The target was UDP-3-O-(3-hydroxymyristoyl)glucosamine N-acyltransferase, a bacterial enzyme of lipid A biosynthesis.

Target sequence: MPQVGIAVLEDDVEIGSNSCVDRATTGRTVVGRGTKLDNMVQVGHNVRIGAHCVISGHTGIAGSCTIGNGVAIGGFVGIGDHLKVGDGARIGGKAGITRDVPAGATVFGTPAIDIKESFRLFAALRKLPELLRRVSLLEKKMGSGDNQE

Its binding site combined a helical stretch, where hydrophobic side chains lay among basic ones, with loops rich in glycine and exposed backbone. An 87-residue minibinder engaged this surface through two helices.

Starting binder sequence: GKKEEEKKIEEKEEQVEELIESVNEQIFENVAEEVLKAKSEEEEEKIYDKGEKLMKKLMDVEFLKVYLSKSPAGVELLLKEAKKILQ

The predicted pose of the binder on its target:
Amino acid sequence: MPQVGIAVLEDDVEIGSNSCVDRATTGRTVVGRGTKLDNMVQVGHNVRIGAHCVISGHTGIAGSCTIGNGVAIGGFVGIGDHLKVGDGARIGGKAGITRDVPAGATVFGTPAIDIKESFRLFAALRKLPELLRRVSLLEKKMGSGDNQE
Amino acid sequence: GKKEEEKKIEEKEEQVEELIESVNEQIFENVAEEVLKAKSEEEEEKIYDKGEKLMKKLMDVEFLKVYLSKSPAGVELLLKEAKKILQ
């Protein structure tokens, strides 16, 4: 089977040091107009990146993803294959993208979720050791009966 | 020389990256601490809204780094903006 795919870089694209844009197996890998890739970014085969995106360093985009226009992606992000990231989305650094990201959404974490939900989960985890200790004390009081002071 | 100037720029870029990480961690810690003290779900929601706004500002600094980190003036601006987020 002949390998006939290409990679297309549109006008005003910037690509940082050691970044890679894989040729498509068939069809095109596309980096859209005005998009800037920082250093050490990997763009997988058949990825389509829209216009005016910013992709920070050490980020990898697995194959066949579609990234919309005006998307901003932090550093050390991993985007799984065959995913869609909607226009204007913001992806926080070190996020792991395992599902499509809606247009305009701000996501964070691994797996990445809405940033306010990320805050809720972090706060809950911070409370968990103390909650477990309080539950243990309540269980002792209940098991000790009513003659406790 | 030119090599010395390039090394200074790299050191400042590392400072920007370290500051961004530090500010990120501090935003999460501050939100969690404030939520611990909150007396209602309404107060908690306001704290989460504030955290979201601060995180979006920090993300803007991180995204601007892609454009600005190649010059001493750009790196200095990034450091200044990141420091403002927690003030």
């Amino acid at each position: 089977m002949p390998q006939v795919g290409i990679a297309v870089l549109e006008d005003d694209v910037e690509i940082g040091s050691n970044s890679c844009v894989d040729r498509a197996t068939t069809g095109r890998t596309v980096v859209g107009r005005g998009t800037k890739l920082d250093n050490m970014v990997q763009v997988g085969h058949n990825v389509r990146i829209g216009a005016h995106c910013v992709i920070s360093g050490h980020t990898g985009i697995a194959g066949s993803c579609t990234i919309g226009n005006g998307v901003a992606i932090g550093g050390f992000v991993g985007i799984g294959d065959h995913l869609k990231v909607g226009d204007g989305a913001r992806i926080g650094g070190k996020a792991g993208i395992t599902r499509d990201v809606p247009a305009g959404a701000t996501v964070f974490g691994t797996p990445a979720i809405d940033i306010k939900e990320s805050f809720r989960l972090f706060a809950a985890l911070r409370k968990l050791p103390e909650l477990l200790r309080r539950v243990s004390l309540l269980e002792k009081k209940m098991g000790s009966g009513d003659n406790q002071e | 020389g030119k090599k010395e100037e390039e090394k200074k720029i790299e050191e400042k870029e590392e400072q920007v990256e370290e500051l961004i990480e530090s500010v990120n961690e501090q935003i999460f810690e501050n939100v969690a601490e404030e939520v611990l003290k909150a007396k209602s779900e309404e107060e908690e929601e306001k704290i989460y809204d504030k955290g979201e706004k601060l995180m979006k500002k920090l993300m803007d600094v991180e995204f601007l780094k892609v454009y600005l980190s190649k010059s001493p003036a750009g790196v200095e601006l990034l450091l200044k903006e990141a420091k403002k987020i927690l003030q």

Binder helix 1 lay against target F108, F119 and F122. Helix 2 ran from target K116 and R120, past I115, to the loops around V54 and A72. All structures and outcomes here were model predictions, and experiments might show otherwise. Each trial modified the best design so far, called the baseline.

## Trial 1: N24Q+L36E+F63Y

By the model's reckoning, N24Q+L36E+F63Y was a much stronger binder than the starting design. On helix 2, Y63 kept the phenylalanine's packing against target A72 and I73, reached V54 and G74, and hydrogen-bonded to the backbone of A72 and I91. A tyrosine hydroxyl can satisfy exposed loop backbone as phenylalanine cannot. On helix 1, Q24 still met target F108, while E36 only grazed target K127, where leucine had packed. The substitutions were not tested separately, and all three entered the baseline.

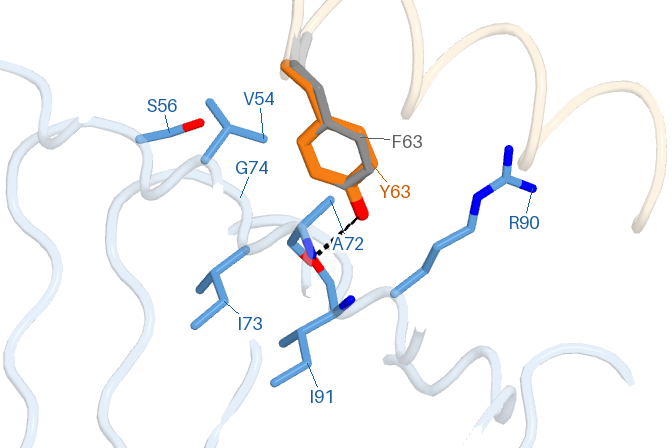
F63Y, with the old side chain in gray, the new in orange, and target residues including A72, I73 and I91 in blue. Throughout, dashed lines are the polar contacts of just the one model drawn; the discussion ignores those that don't recur across predictions.

## Trial 2: F28Y+E52V

Swapping in F28Y+E52V left the design a stronger predicted binder. Y28 kept its place among target F108, S118, F119 and F122 and added a hydrogen bond to S118. On helix 2, V52 retained the glutamate's contacts with target I115 and K116 and also reached F119, putting a nonpolar group on a largely nonpolar patch. Both substitutions were carried forward.

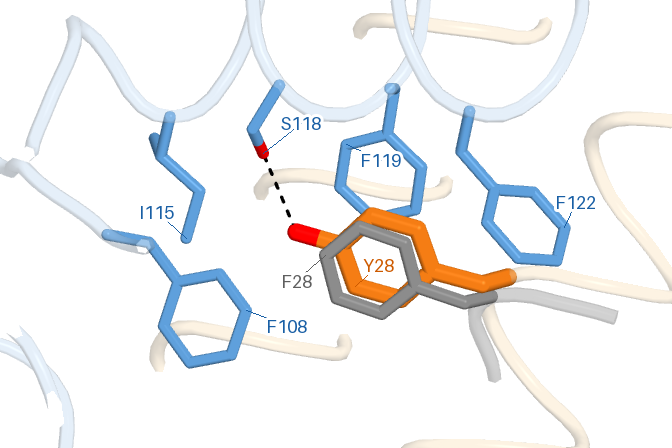
F28Y among target F108, S118, F119 and F122.

## Trial 3: E29D+A32L+E36D

The binding prediction for E29D+A32L+E36D was a large loss. D29 kept the salt bridge to target R126, and D36 formed one with target K127. However, binder positions 29 and 32 both lost target F122, with L32 lying against A123, R126 and K127. Binder Q24 and Y28 also lost target F108, and the hydrogen bond to S118 disappeared, suggesting that helix 1 had shifted. The baseline stood.

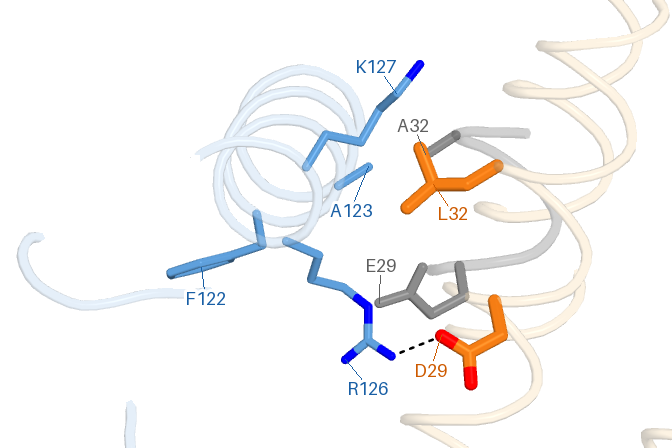
A32L and E29D beside target F122, A123, R126 and K127.

## Trial 4: Y48E+Y63M+V66F

Versus the baseline, Y48E+Y63M+V66F was predicted to bind far worse and was discarded. In the baseline, Y48 covered target K116, F119 and R120, Y63 bonded to the backbone of target I91, and V66 fitted among target K36, D38, V54 and S56. The variant could not be placed reliably, so it was unclear whether the missing tyrosines or the added bulk mattered more.

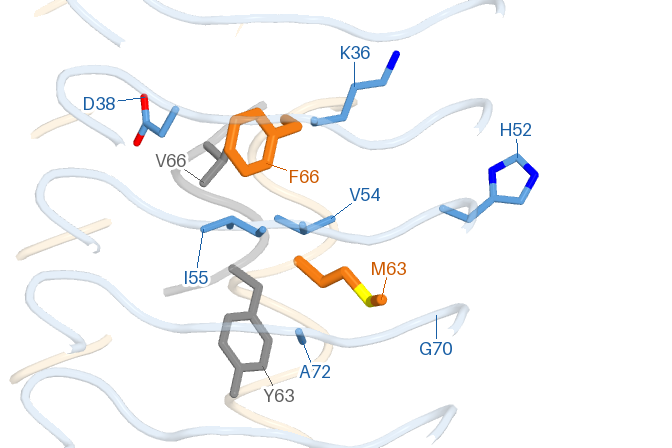
V66F and Y63M with target K36, D38, V54 and A72.

## Trial 5: Y28L+E36A+Y67A

Introducing Y28L+E36A+Y67A left predicted binding essentially intact. L28 lost target S118 but still met F108, F119 and F122. The alanines at 36 and 67 only brushed target K127 and K36, respectively, giving up the longer side chains' packing. Those outlying contacts appeared dispensable in this combination, but without a gain the baseline was retained.

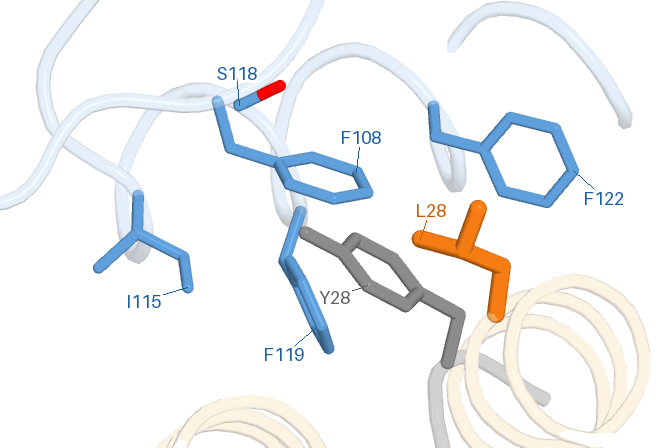
Y28L with target F108, S118, F119 and F122.

## Trial 6: M59F

By the model's reckoning, M59F was about as good a binder as the baseline. Midway along helix 2, methionine had touched target R90, G92 and T106. The ring exchanged R90 for F108 and I115, and binder E62 gained a hydrogen bond to the backbone of target G93. The position seemed to accept either large hydrophobic residue, and M59 stayed.

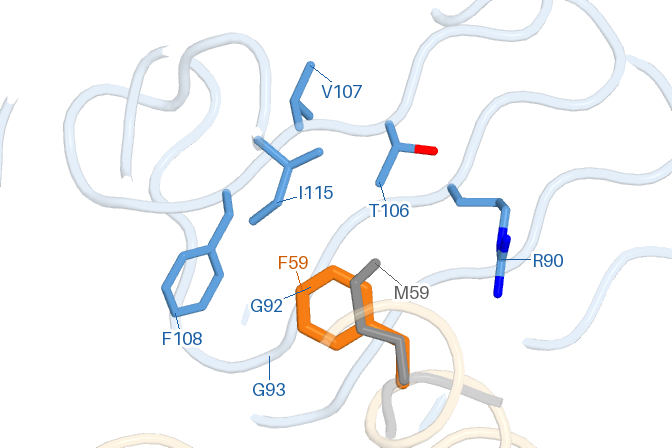
M59F near target R90, G92, T106, F108 and I115.

## Trial 7: V52D+K70H

Swapping in V52D+K70H produced a much weaker predicted binder, which was set aside. D52 kept target K116 but lost I115 and F119. Binder position 70, in a loop, made no consistent contact as either residue. The likelier cause was therefore the short, charged side chain at a hydrophobic patch, although the trial did not isolate it.

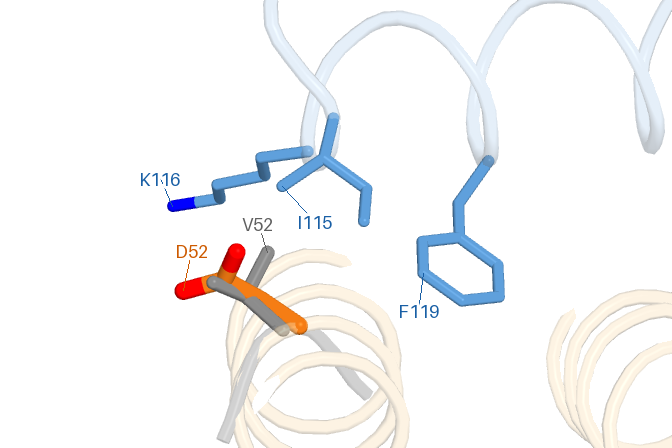
V52D beside target I115, K116 and F119.

## Trial 8: E21D+Y28D+Y67Q

The computed result for E21D+Y28D+Y67Q was a large loss of binding, and the baseline held. Previously, E21 had paired with target K94, Y28 had occupied the target's phenylalanine cluster, and Y67 had rested on target K36 and V54. A carboxylate among aromatic rings was plausibly costly, but no dependable structure emerged to support that explanation.

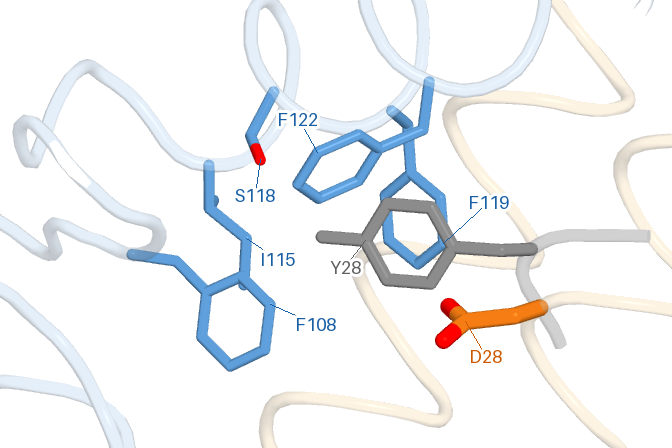
Y28D with target F108, F119 and F122.

## Trial 9: E45N+V66T+Y67L

Relative to the baseline, E45N+V66T+Y67L bound worse in the model and was not kept. On helix 2, N45 replaced salt bridges to target K116 and R120 with a hydrogen bond to R120. T66 hydrogen-bonded to target D38 and S56 but lost K36, while L67 preserved the tyrosine's contacts. The new hydrogen bonds may not have repaid the loss of charge pairing and nonpolar packing.

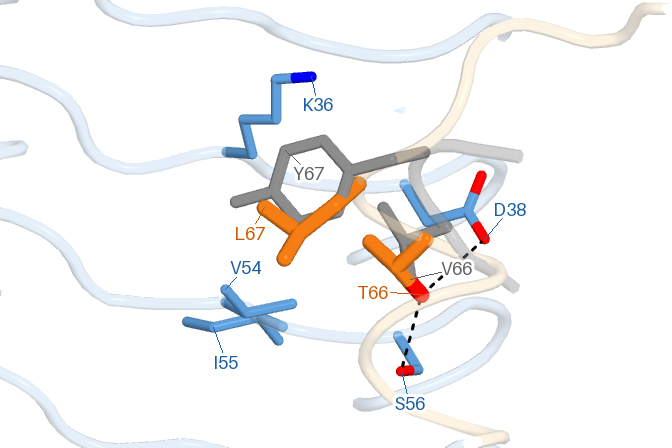
V66T and Y67L near target K36, D38, V54 and S56.

## Trial 10: V52M+M55Y

Introducing V52M+M55Y sharply lowered predicted binding, so the baseline remained. M52 still touched target I115 and K116, and Y55, a helical turn away, kept target F108 and I115 while adding T106. Both positions, however, lost target F119. The larger side chains apparently fitted less well around that ring.

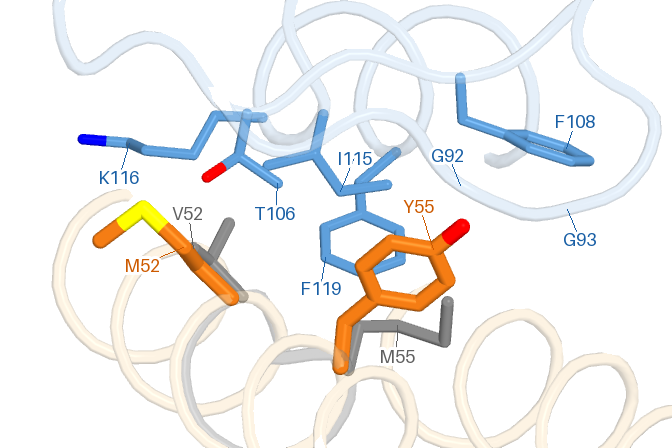
M55Y and V52M with target T106, F108, I115 and F119.

## Trial 11: A32F+E36D

The model judged A32F+E36D a far weaker binder than the baseline, and it was dropped. A32 had sat against target F122 and A123, and E36 against target K127, but neither replacement held a stable contact. Binder Y28 also lost target S118, and binder E29 lost target F122. As in trial 3, bulk at 32 may have pushed helix 1 away, though both trials also contained E36D.

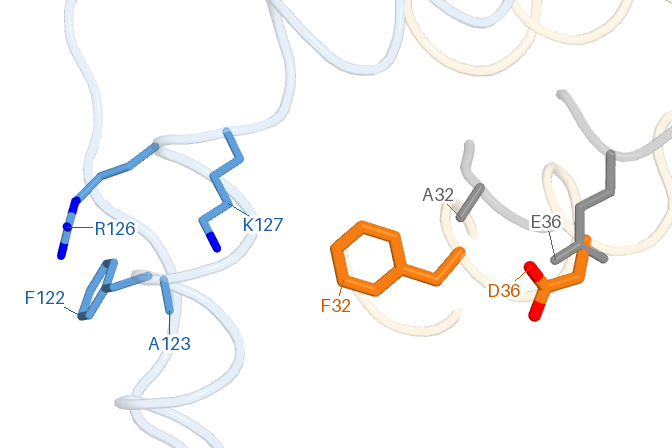
A32F and E36D with target F122, A123, R126 and K127.

## Trial 12: Y28F

Swapping in Y28F left an about equally good predicted binder, and Y28 stayed. Phenylalanine preserved the packing and gave up only the hydrogen bond to target S118. This reversion implied that the hydroxyl contributed little, and that the gain in trial 2 came mainly from E52V.

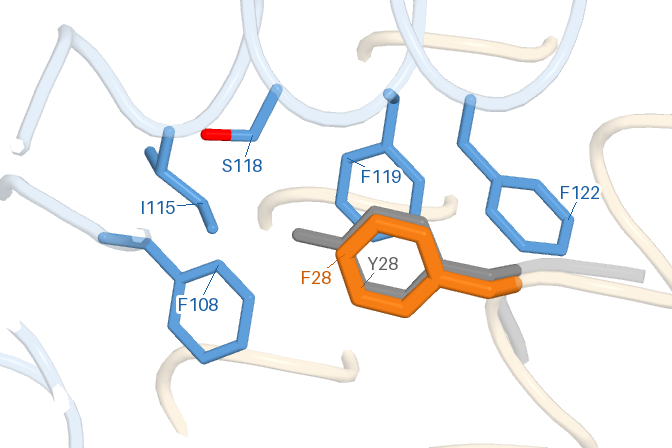
Y28F among target F108, S118, F119 and F122.

## Trial 13: Y28K+E33Y

The binding prediction for Y28K+E33Y was no appreciable change, and neither substitution was adopted. K28 lost target S118 and F119 but still lay against F108 and F122, presumably through its long hydrocarbon stem, which aspartate lacks. E33 had only skimmed target R126, and Y33 found no lasting partner. New contacts from binder Q24 to the backbone of target G93, and from binder Y48 to target A123, may have compensated.

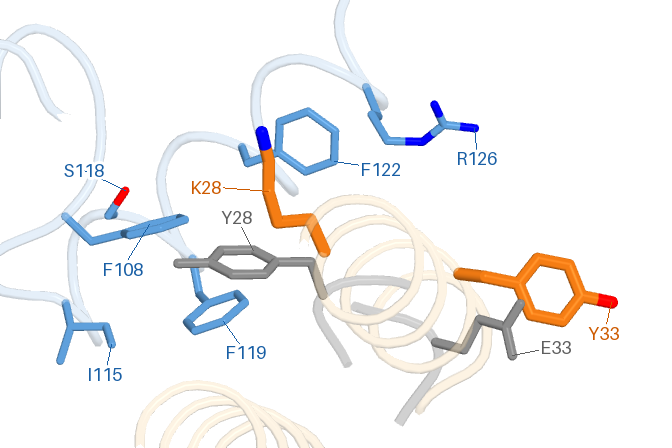
Y28K and E33Y with target F108, F119, F122 and R126.

## Trial 14: V52A+E62Q+V66Y

Versus the baseline, V52A+E62Q+V66Y was expected to bind far worse and was rejected. It trimmed the valine facing target I115 and F119, neutralized the glutamate beside target G74 and G75, and enlarged the residue against target V54. The modelled complex was too uncertain to reveal new contacts. As in trial 4, an aromatic residue at binder position 66 was only one of several possible causes.

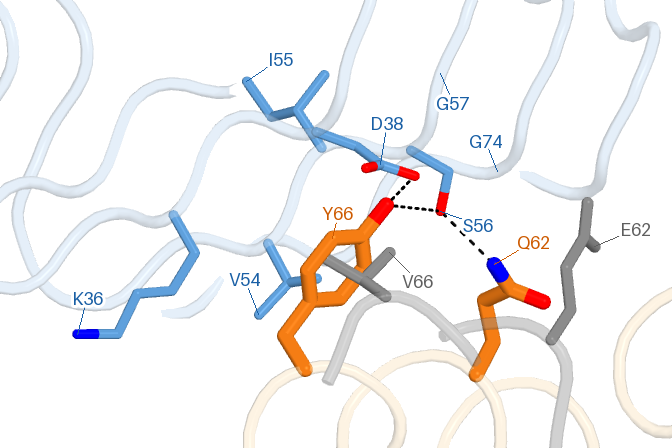
V66Y and E62Q with target K36, D38, V54, S56 and G74.

## Trial 15: E62D

Introducing E62D raised predicted binding. Aspartate kept the packing against target G74 and the hydrogen bond to the backbone of G75, and added a backbone-mediated hydrogen bond with target S56. Since the charge was unchanged, the shorter side chain probably let helix 2 settle better against the loops. E62D joined the baseline.

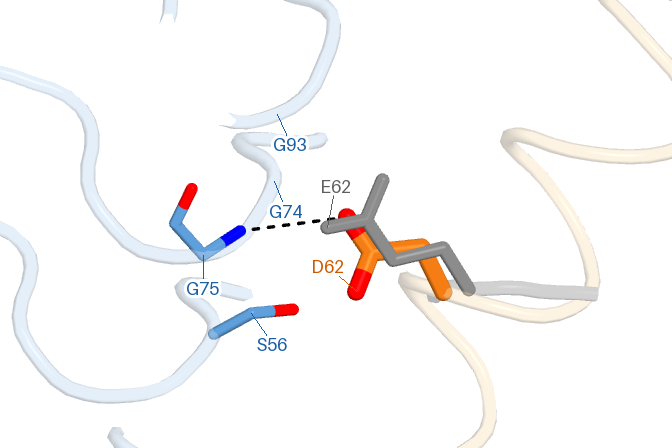
E62D beside target S56, G74, G75 and G93.

## Trial 16: Y28M+V31T+V66I

By the model's estimate, Y28M+V31T+V66I bound about as well as the baseline, which was kept. M28 lost target S118 but held the phenylalanine cluster, and T31, like valine, touched target F119. I66 retained target K36 and D38 while trading V54 for L37. Each replacement offered some nonpolar surface without much extra bulk, which may explain the tolerance.

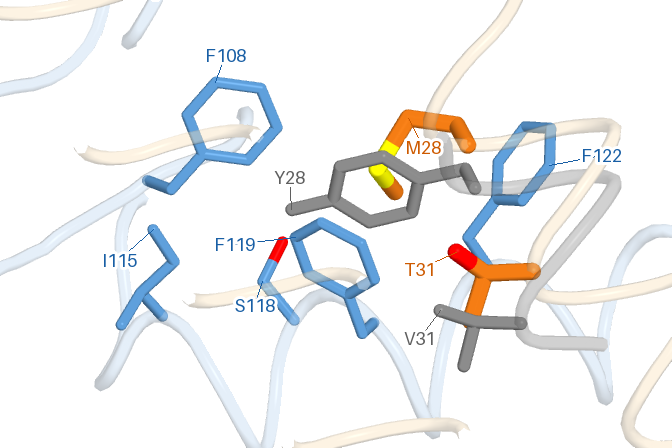
Y28M and V31T near target F108, F119 and F122.

## Trial 17: D62K

Swapping in D62K made the design a much weaker predicted binder, with no reliable bound arrangement, so D62 stayed. Lysine is long and positive, and its amine cannot accept a backbone hydrogen bond as a carboxylate can. It probably could not reproduce the aspartate's fit at target S56, G74 and G75.

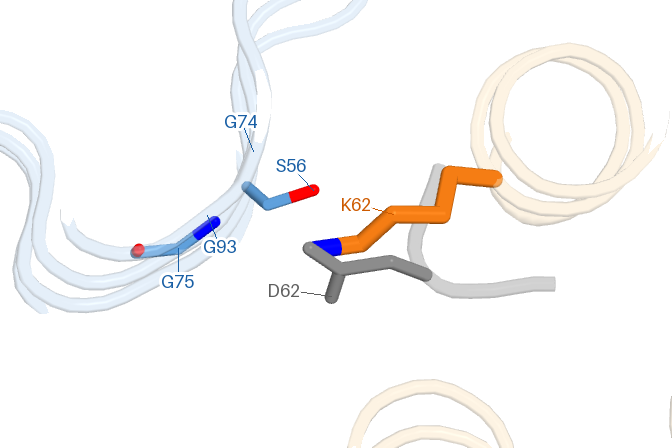
D62K with target S56, G74, G75 and G93.

## Trial 18: E45D

The computed result for E45D was essentially unchanged binding, and E45 was retained. Aspartate preserved the salt bridges to target K116 and R120. Together with trial 9, this suggested that charge mattered more than length at binder position 45.

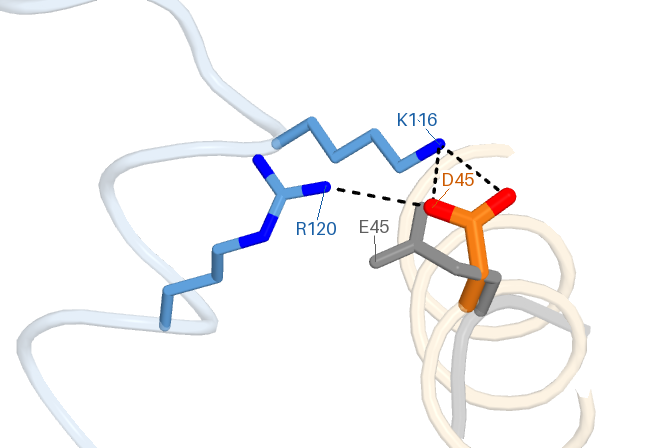
E45D beside target K116 and R120.

## The resulting design

The best design carried N24Q+F28Y+L36E+E52V+E62D+F63Y. It was predicted to bind far better than the starting design, with a confidently modelled interface.

Final binder sequence: GKKEEEKKIEEKEEQVEELIESVQEQIYENVAEEVEKAKSEEEEEKIYDKGVKLMKKLMDVDYLKVYLSKSPAGVELLLKEAKKILQ

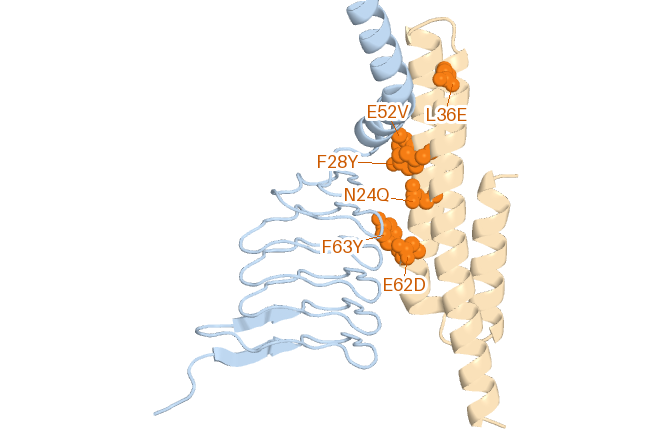
The final complex, with the target in pale blue, the binder in pale orange and the substituted side chains as orange spheres.

At the target's helix, the predictions favored compact hydrophobic packing around I115 and F119, supplied by binder V52 and M55. Binder position 28 accepted aromatic or long aliphatic side chains, even lysine, against target F108 and F122. The favored designs also kept a small residue at 32 and an acid at 45, the latter facing target K116 and R120.

At the target's loops, the predictions favored backbone hydrogen bonding through aspartate at binder position 62 and, less certainly, tyrosine at 63. Methionine or phenylalanine served at 59, and valine or isoleucine at 66.

The clearest feature to avoid was lysine at 62. On the weaker evidence of combined substitutions, the predictions also disfavored aspartate at 28, 36 or 52, added bulk at 32, 52 or 55, aromatic rings at 66, and loss of the tyrosines at 48 and 63.